# Reading the interface between a minibinder and 8-oxo-dGTP diphosphatase

The starting design is a helical minibinder of 94 residues: SPEAAAKLAGLLALLEKHREHAEEILDISAAVFEEAEEKGITDRQEIVNDIYNLVYMVFADSIPDEDLTLFAKYLENEEVFEEYDRMVKEWAAQ

Its target is 8-oxo-dGTP diphosphatase from Gammaproteobacteria: MSILKEIHVAVGVVKRNDTFFICKRSKEQHQGGLWEFPGGKVEPGESVFEALSRELSEEIGIQVHSSTPFMVIQHRYSDKNVRLDVHLVEDFEGEPLGAEGQECTWVSNEKLDEYDFPKANEEILKKLLKC

Computed backbone of the complex, before any changes:
């Protein structure tokens, strides 16, 4: 019997008031020019919070004080799973910016649907738009 | 075809270049293929985009963006895609 292998990703929905912080893929990437939420792999021994703290400091230059579970997205296959823990990040220090040179912006809940996201992010967007 | 064979060789070379990550890339690919079957998704470009997005989310800090983009580009070829699907399923069944 195989032990379930899990690849774990943390996604940060950075929120301030009724706005969300999003970042744009470079035009050189596959599906370049689409928008996405920052995040990355949860490394062995890290919590989701620790991974988000590290990734958001690197990508958008903020110090995360806490995060709140928002949703879990799973892609399960046989003895394998890709798990995305999406957290709401409202408690942070610093002004978010594209620390890696990427274009970023704050977008209101009402205007989220004016931005093009990869299809993989649709579940996140659907939940945000319902709130 | 000879073009598809060259592109498949390119894809396998990328997996070899990043061999420390190859098993996880194959795991991600298997999960995406299975989900596509379960949901009745047959659009190859949609499946390629899904594989790319998850691999990118996991490996953007470890694999150069140009290699991840090439990986997706090779998979956009129909013959390469079909062979990769077969290879991933055989690998997962081990």
């Amino acid at each position: 019997m195989s032990i379930l292998k899990e690849i774990h990703v943390a996604v940060g929905v950075v929120k301030r008031n009724d706005t969300f912080f999003i970042c744009k893929r470079s035009k050189e990437q596959h599906q370049g020019g689409l928008w996405e939420f920052p995040g990355g792999k949860v490394e062995p021994g890290e919590s989701v919070f620790e991974a988000l703290s590290r990734e958001l400091s690197e990508e958008i230059g903020i110090q995360v004080h806490s995060s709140t579970p928002f949703m879990v997205i799973q892609h399960r296959y046989s003895d394998k799973n890709v798990r995305l823990d999406v957290h709401l990040v409202e408690d942070f220090e610093g002004e978010p910016l594209g620390a890696e040179g990427q274009e970023c912006t704050w977008v209101s809940n009402e205007k989220l649907d004016e931005y093009d996201f990869p299809k993989a992010n649709e579940e996140i967007l659907k939940k945000l738009l319902k709130c | 075809s000879p073009e598809a064979a060259a592109k498949l060789a390119g894809l396998l070379a990328l997996l070899e270049k990043h061999r420390e990550h190859a098993e996880e890339i194959l795991d991600i690919s298997a999960a995406v293929f299975e989900e596509a079957e379960e949901k009745g998704i047959t659009d190859r470009q949609e499946i390629v985009n899904d594989i790319y997005n998850l691999v990118y989310m996991v490996f953007a800090d470890s694999i150069p963006d140009e290699d991840l983009t090439l990986f997706a580009k090779y998979l956009e070829n129909e013959e390469v895609f079909e062979e990769y699907d077969r290879m991933v399923k055989e690998w997962a069944a081990q």

The binder rests mainly on its second and third helices. Helix 2 lies against target strand residues Ile7, His75 and Tyr77, while helix 3 reaches target Val9, Ala120 and the loop around His30. All structures here are modelled, and every verdict on binding is a prediction drawn from them, not a measurement.

Each mutant is built from, and compared with, the incumbent, the best design so far. Replacements always refer to the binder.

## 1. L54Y+E76T

Q: How does L54Y+E76T, in helices 3 and 4, fare?

A: It is strongly disfavored by the calculation. Binder Leu54 normally nestles against target His75 and Val82, and binder Glu76 grazes target His30. The mutant has no reliable placement. Tyrosine may be too bulky for the leucine's space, but either replacement could be responsible.

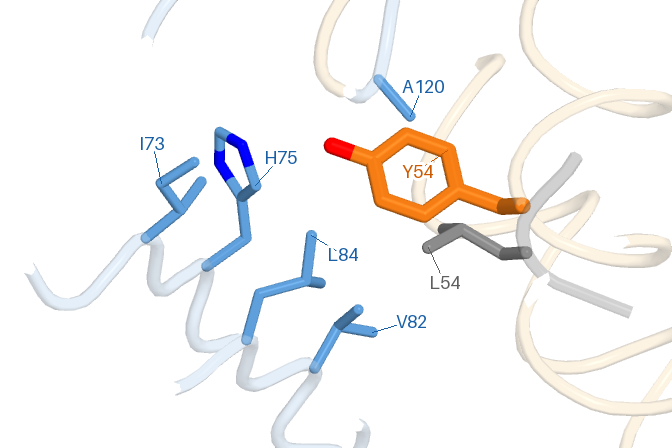
L54Y near target His75, Val82 and Leu84, with the old side chain gray, the new one orange and target residues blue. The close-ups each come from a single predicted structure, whose polar contacts are dashed; a bond that most other predictions lack is treated as absent in the text.

## 2. D61H

Q: What does the loop replacement D61H do?

A: The calculation has no clear preference, so the incumbent stays. Binder Asp61 sits near the like charges of target Glu55, Glu58 and Glu100, whereas histidine hydrogen-bonds to target Glu55, Glu58 and Glu59. The contacts do not explain why this friendlier chemistry brings no gain.

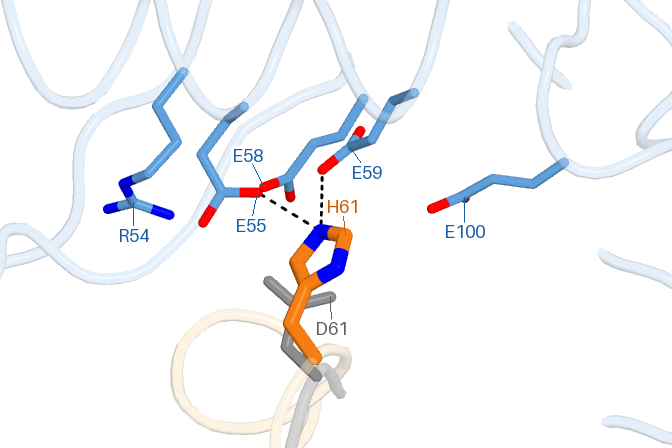
D61H among target Glu55, Glu58, Glu59 and Glu100.

## 3. Y52H+E76R

Q: What comes of Y52H+E76R, in helices 3 and 4?

A: The calculation heavily disfavors it. Binder Tyr52 had hydrogen-bonded to target Gln29 and leaned on target His30, which binder Glu76 also brushed. With no trustworthy model of the mutant complex, the cause remains open.

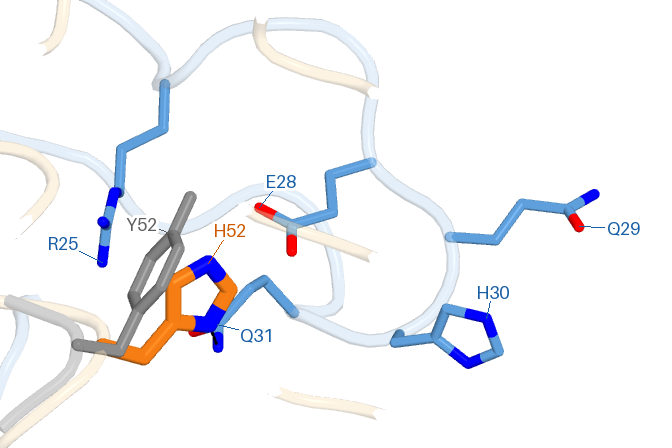
Y52H beside target Gln29, His30 and Gln31.

## 4. E24M

Q: How does E24M in helix 2 compare?

A: This mutant is disfavored. Binder Glu24 touches target Ile7 and forms a salt bridge with target Lys41. Methionine touches both but carries no charge, so the lost pairing is a plausible cost.

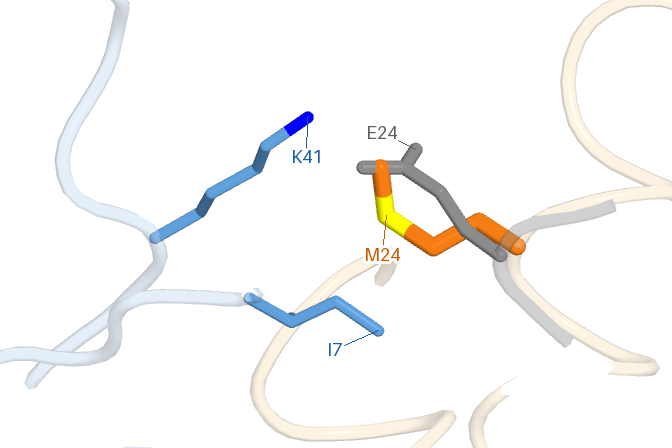
E24M with target Ile7 and Lys41.

## 5. E35K+A72L

Q: What happens with E35K in helix 2 and A72L in helix 4?

A: The pair is disfavored by the calculation. Binder Lys35 gains a salt bridge to target Glu123 but loses glutamate's hydrogen bond to target His75. Binder Ala72 rested on target His30, while leucine only skims target Gln31. Binder Asn49 and Tyr52 also lose hydrogen bonds to that loop, and these losses may outweigh the new bridge.

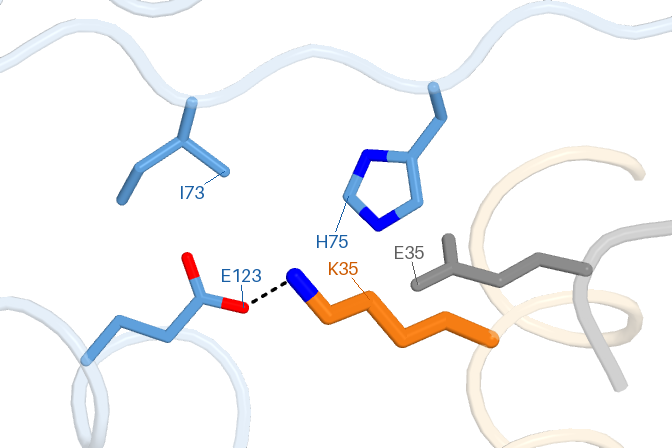
E35K near target His75 and Glu123.

## 6. Q45T+E46Y

Q: Where does Q45T+E46Y, in helix 3, rank?

A: Below the incumbent: the calculation disfavors it. Binder Tyr46 lies against target Lys119 as glutamate did, but without a complementary charge, which may matter. Binder position 45 gives up a faint touch on target His30, and binder Tyr52 loses its hydrogen bond to target Gln29.

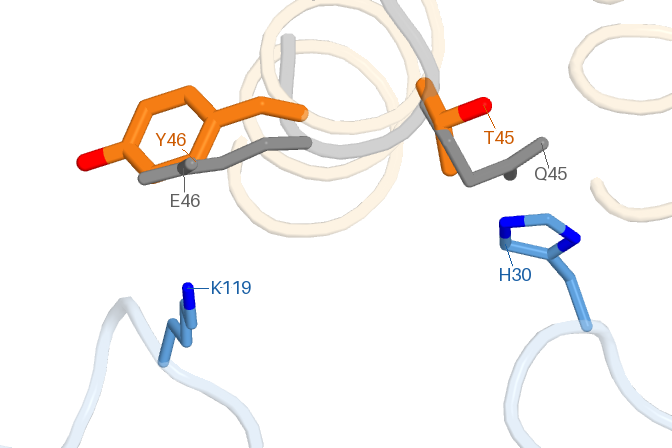
Q45T+E46Y with target His30 and Lys119.

## 7. Y56R+A92K

Q: What follows from Y56R+A92K, in helices 3 and 5?

A: The result is disfavored. Binder Tyr56 rested on target Gln29. Arginine instead pairs with target Glu36 but presses against target Arg25, where repulsion may offset the salt bridge. Binder Lys92 also lacks alanine's contact with target Tyr77.

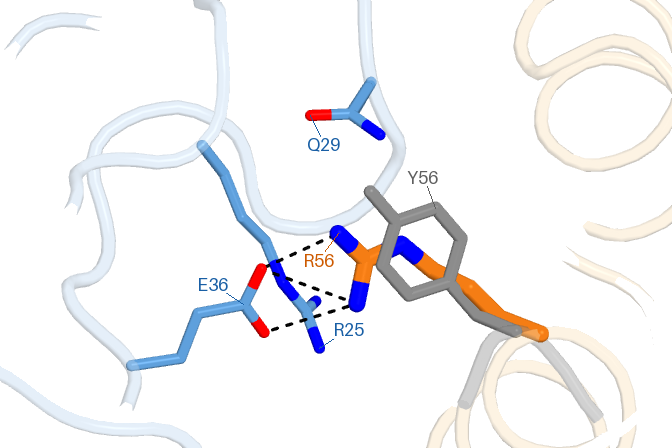
Y56R among target Arg25, Gln29 and Glu36.

## 8. M57I+E76N

Q: How is M57I+E76N, in helices 3 and 4, judged?

A: It is sharply disfavored, and no dependable binding arrangement emerges. Binder Met57 reaches target Val9 and Leu84, which shorter, branched isoleucine may struggle to do. However, every mutant so far without a reliable placement also replaces binder Glu76, so its light touch on target His30 may understate its role.

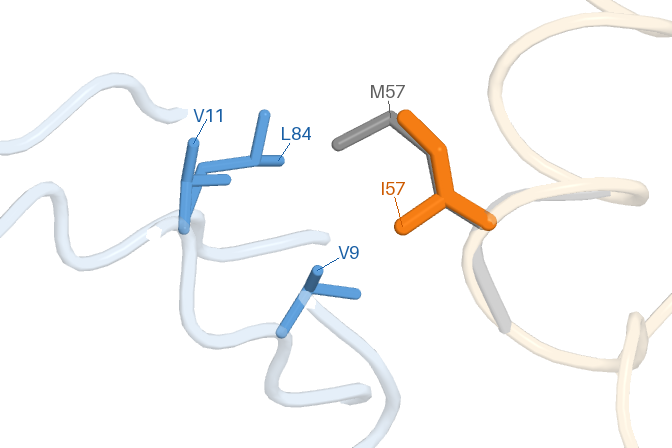
M57I laid onto the earlier design's pose, near target Val9, Val11 and Leu84.

## 9. E34Y

Q: What does E34Y in helix 2 do?

A: It is favored by the calculation and becomes the incumbent. Old and new side chains both lie against target Tyr77. The partner is unchanged, but an aromatic ring probably offers it a broader, less polar surface than glutamate does.

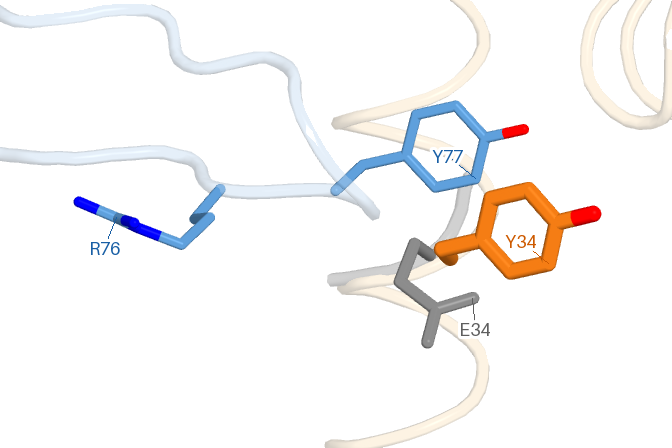
E34Y beside target Arg76 and Tyr77.

## 10. N53I+A93V

Q: How does N53I+A93V, in helices 3 and 5, fare?

A: The calculation disfavors it by a wide margin. Binder Asn53 hydrogen-bonds to target Arg25 and Gln31 and touches target Ala120. Isoleucine meets only target Pro118, and its side chain cannot hydrogen-bond. Binder position 93 stays clear of the target, making position 53 the likelier, though unproven, cause.

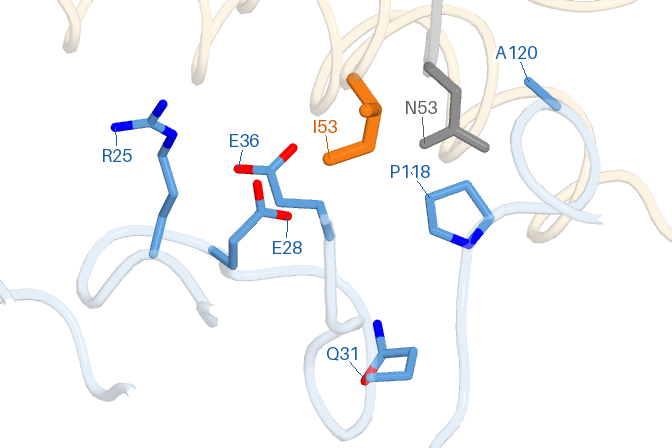
N53I near target Arg25, Gln31, Pro118 and Ala120.

## 11. N53Y+D65E

Q: What about N53Y+D65E, in helices 3 and 4?

A: This pair is favored, and both replacements carry forward. Binder Tyr53 gives up asparagine's hydrogen bonds but spreads over target Glu36, Pro118, Ala120 and Asn121, hydrogen-bonding to the last. Unlike isoleucine, it combines a large surface with a polar tip, which may explain the contrast. Binder position 65 merely shifts a glancing contact from target Gln29 to Arg25, though its share is not isolated.

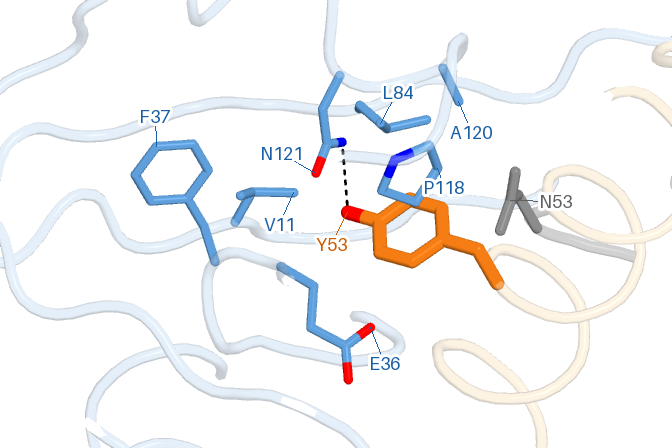
N53Y among target Glu36, Pro118, Ala120 and Asn121.

## 12. Q45M+V58M

Q: What comes of Q45M+V58M in helix 3?

A: It is neither favored nor disfavored, and is not kept. Binder Met58 retains valine's contacts with target Ile7 and Lys41 and adds target Val9, while binder Met45 has no lasting partner. Binder Glu24 loses its salt bridge, so gains and losses may cancel.

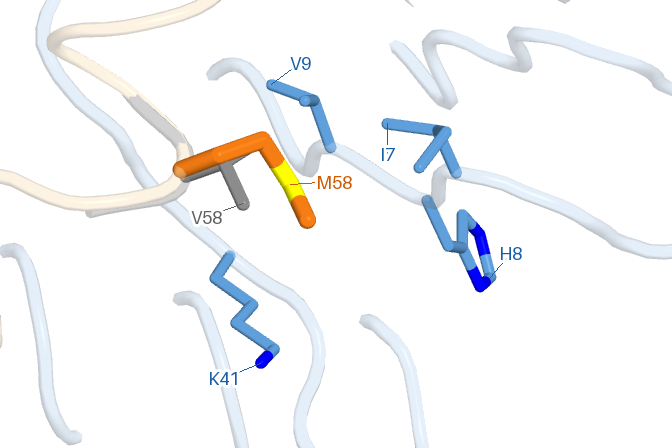
V58M with target Ile7, Val9 and Lys41.

## 13. A31L+K73E

Q: Where does A31L+K73E, in helices 2 and 4, rank?

A: About level with the incumbent, which stays. Binder Ala31 touches only target His75, while leucine adds target Arg76, Tyr77, Asn81 and Val82. Binder Glu73 newly grazes target Lys27. Binder Ala30 and Ala92 slip off target Tyr77, perhaps offsetting the extra packing.

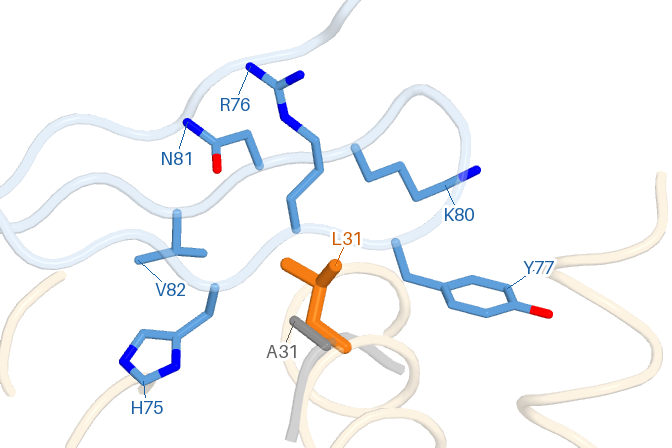
A31L against target His75, Arg76, Tyr77, Asn81 and Val82.

## 14. I28F+E65Q

Q: How is I28F+E65Q, in helices 2 and 4, judged?

A: It is strongly disfavored by the calculation. Binder Phe28 keeps isoleucine's contact with target Ile7 and adds target Val82, but binder Glu24 and Val58 both lose hold of that isoleucine. The ring may crowd its neighbours away. Binder Gln65 stays peripheral, skimming target Arg25 and Ser26, though its lost charge could contribute.

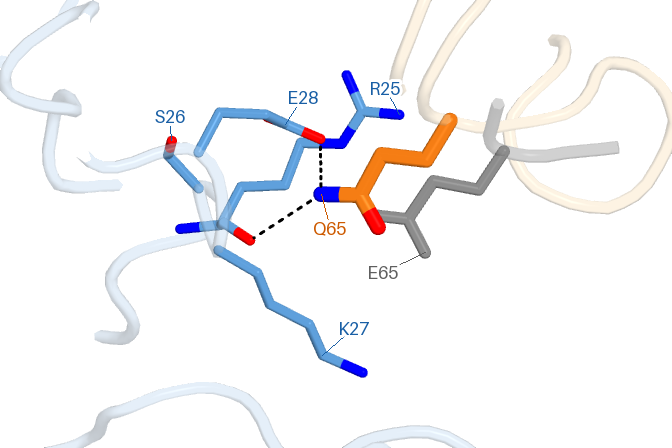
E65Q near target Arg25 and Ser26.

## 15. E24L+E76D

Q: What happens with E24L+E76D, in helices 2 and 4?

A: The calculation disfavors it. Binder Leu24 still meets target Ile7 but, like methionine earlier, cannot form a salt bridge with target Lys41. Binder Glu76 by now both rests on and hydrogen-bonds to target His30, and the shorter aspartate keeps only the bond. Either loss could count.

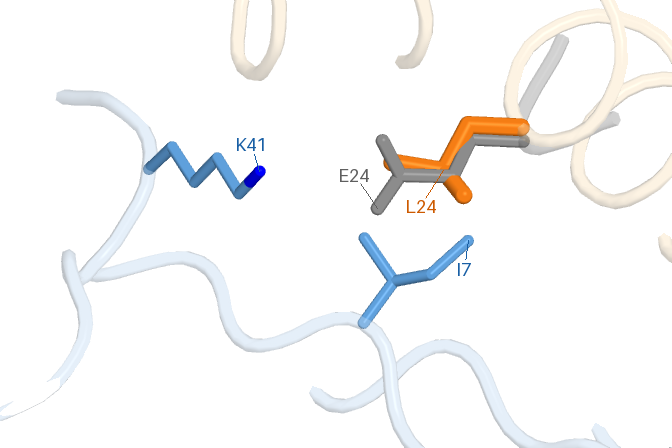
E24L with target Ile7 and Lys41.

## 16. Q45M+Y52H

Q: How does Q45M+Y52H in helix 3 compare?

A: The calculation is essentially indifferent, and the incumbent stands. Binder position 45 loses only a faint touch on target His30, and neither tyrosine nor histidine at binder position 52 now holds a target contact. The earlier setback with Y52H may therefore reflect E76R, or contacts the tyrosine made in that design.

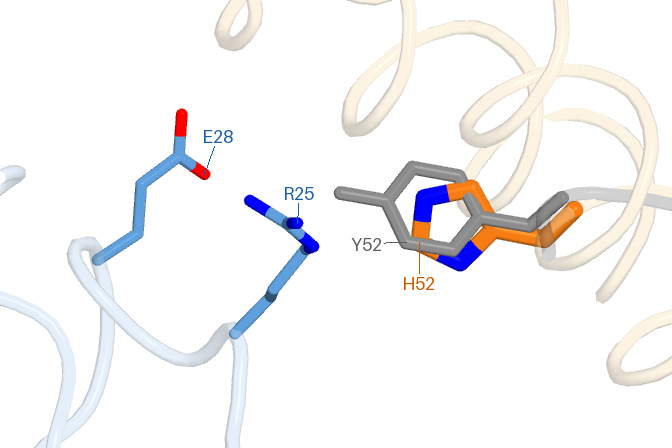
Y52H near target Arg25 and Glu28.

## 17. A31I+A60K

Q: What follows from A31I in helix 2 and A60K in a loop?

A: The calculation favors the pair, and both are kept. Binder Ile31 extends alanine's contact with target His75 to target Arg76, Lys80 and Asn81. Binder Ala60 had no steady partner, whereas lysine forms salt bridges with target Glu55 and Glu59 and hydrogen-bonds to the backbone of target Gly39. Either replacement may drive the gain, which comes despite binder Glu24 losing its salt bridge.

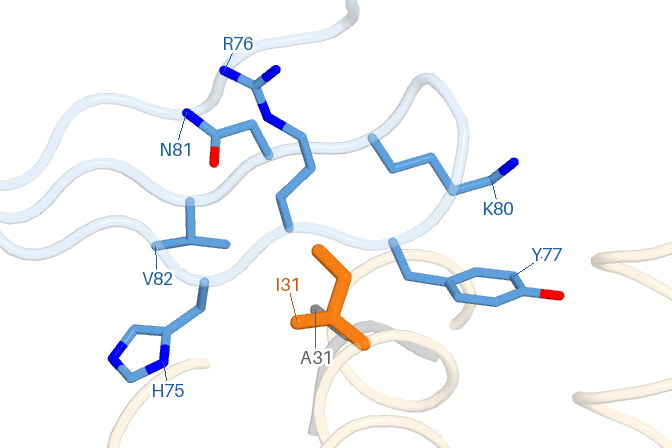
A31I against target His75, Arg76, Lys80 and Asn81.

## The overall best design

The best design carries A31I+E34Y+N53Y+A60K+D65E: SPEAAAKLAGLLALLEKHREHAEEILDISAIVFYEAEEKGITDRQEIVNDIYYLVYMVFKDSIPEEDLTLFAKYLENEEVFEEYDRMVKEWAAQ

The calculation strongly favors it over the start, and its interface is predicted with confidence.

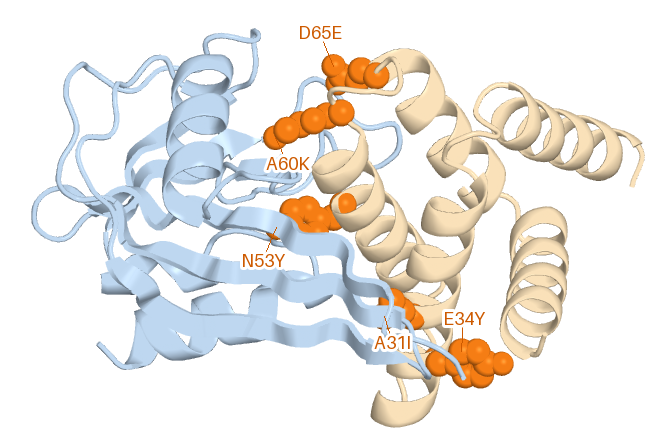
The whole final complex, with the target pale blue, the binder pale orange and side chains that differ from the start as orange spheres.

## What this target wants from a binder

Along the target's strands, the predictions favor well-fitted nonpolar and aromatic side chains: binder Ile28 and Val58 on target Ile7, binder Met57 on target Val9, binder Ile31 and Leu54 on target His75, and binder Tyr34 on target Tyr77. Of the retained replacements, only E34Y is tested alone.

Elsewhere they favor designs with a hydrogen-bonding aromatic at binder position 53, facing target Pro118, Ala120 and Asn121, and a positive side chain at binder position 60, facing target Glu55 and Glu59. They also favor keeping binder Glu24, Glu35, Glu46 and Glu76, although the salt bridge from position 24 appears dispensable.

The choices to avoid, inferred mostly from paired replacements, are aromatic bulk at binder positions 28 and 54, isoleucine at 53 or 57, and arginine at 56 beside target Arg25. Added contacts alone do not ensure better predicted binding, particularly when neighbouring residues lose theirs.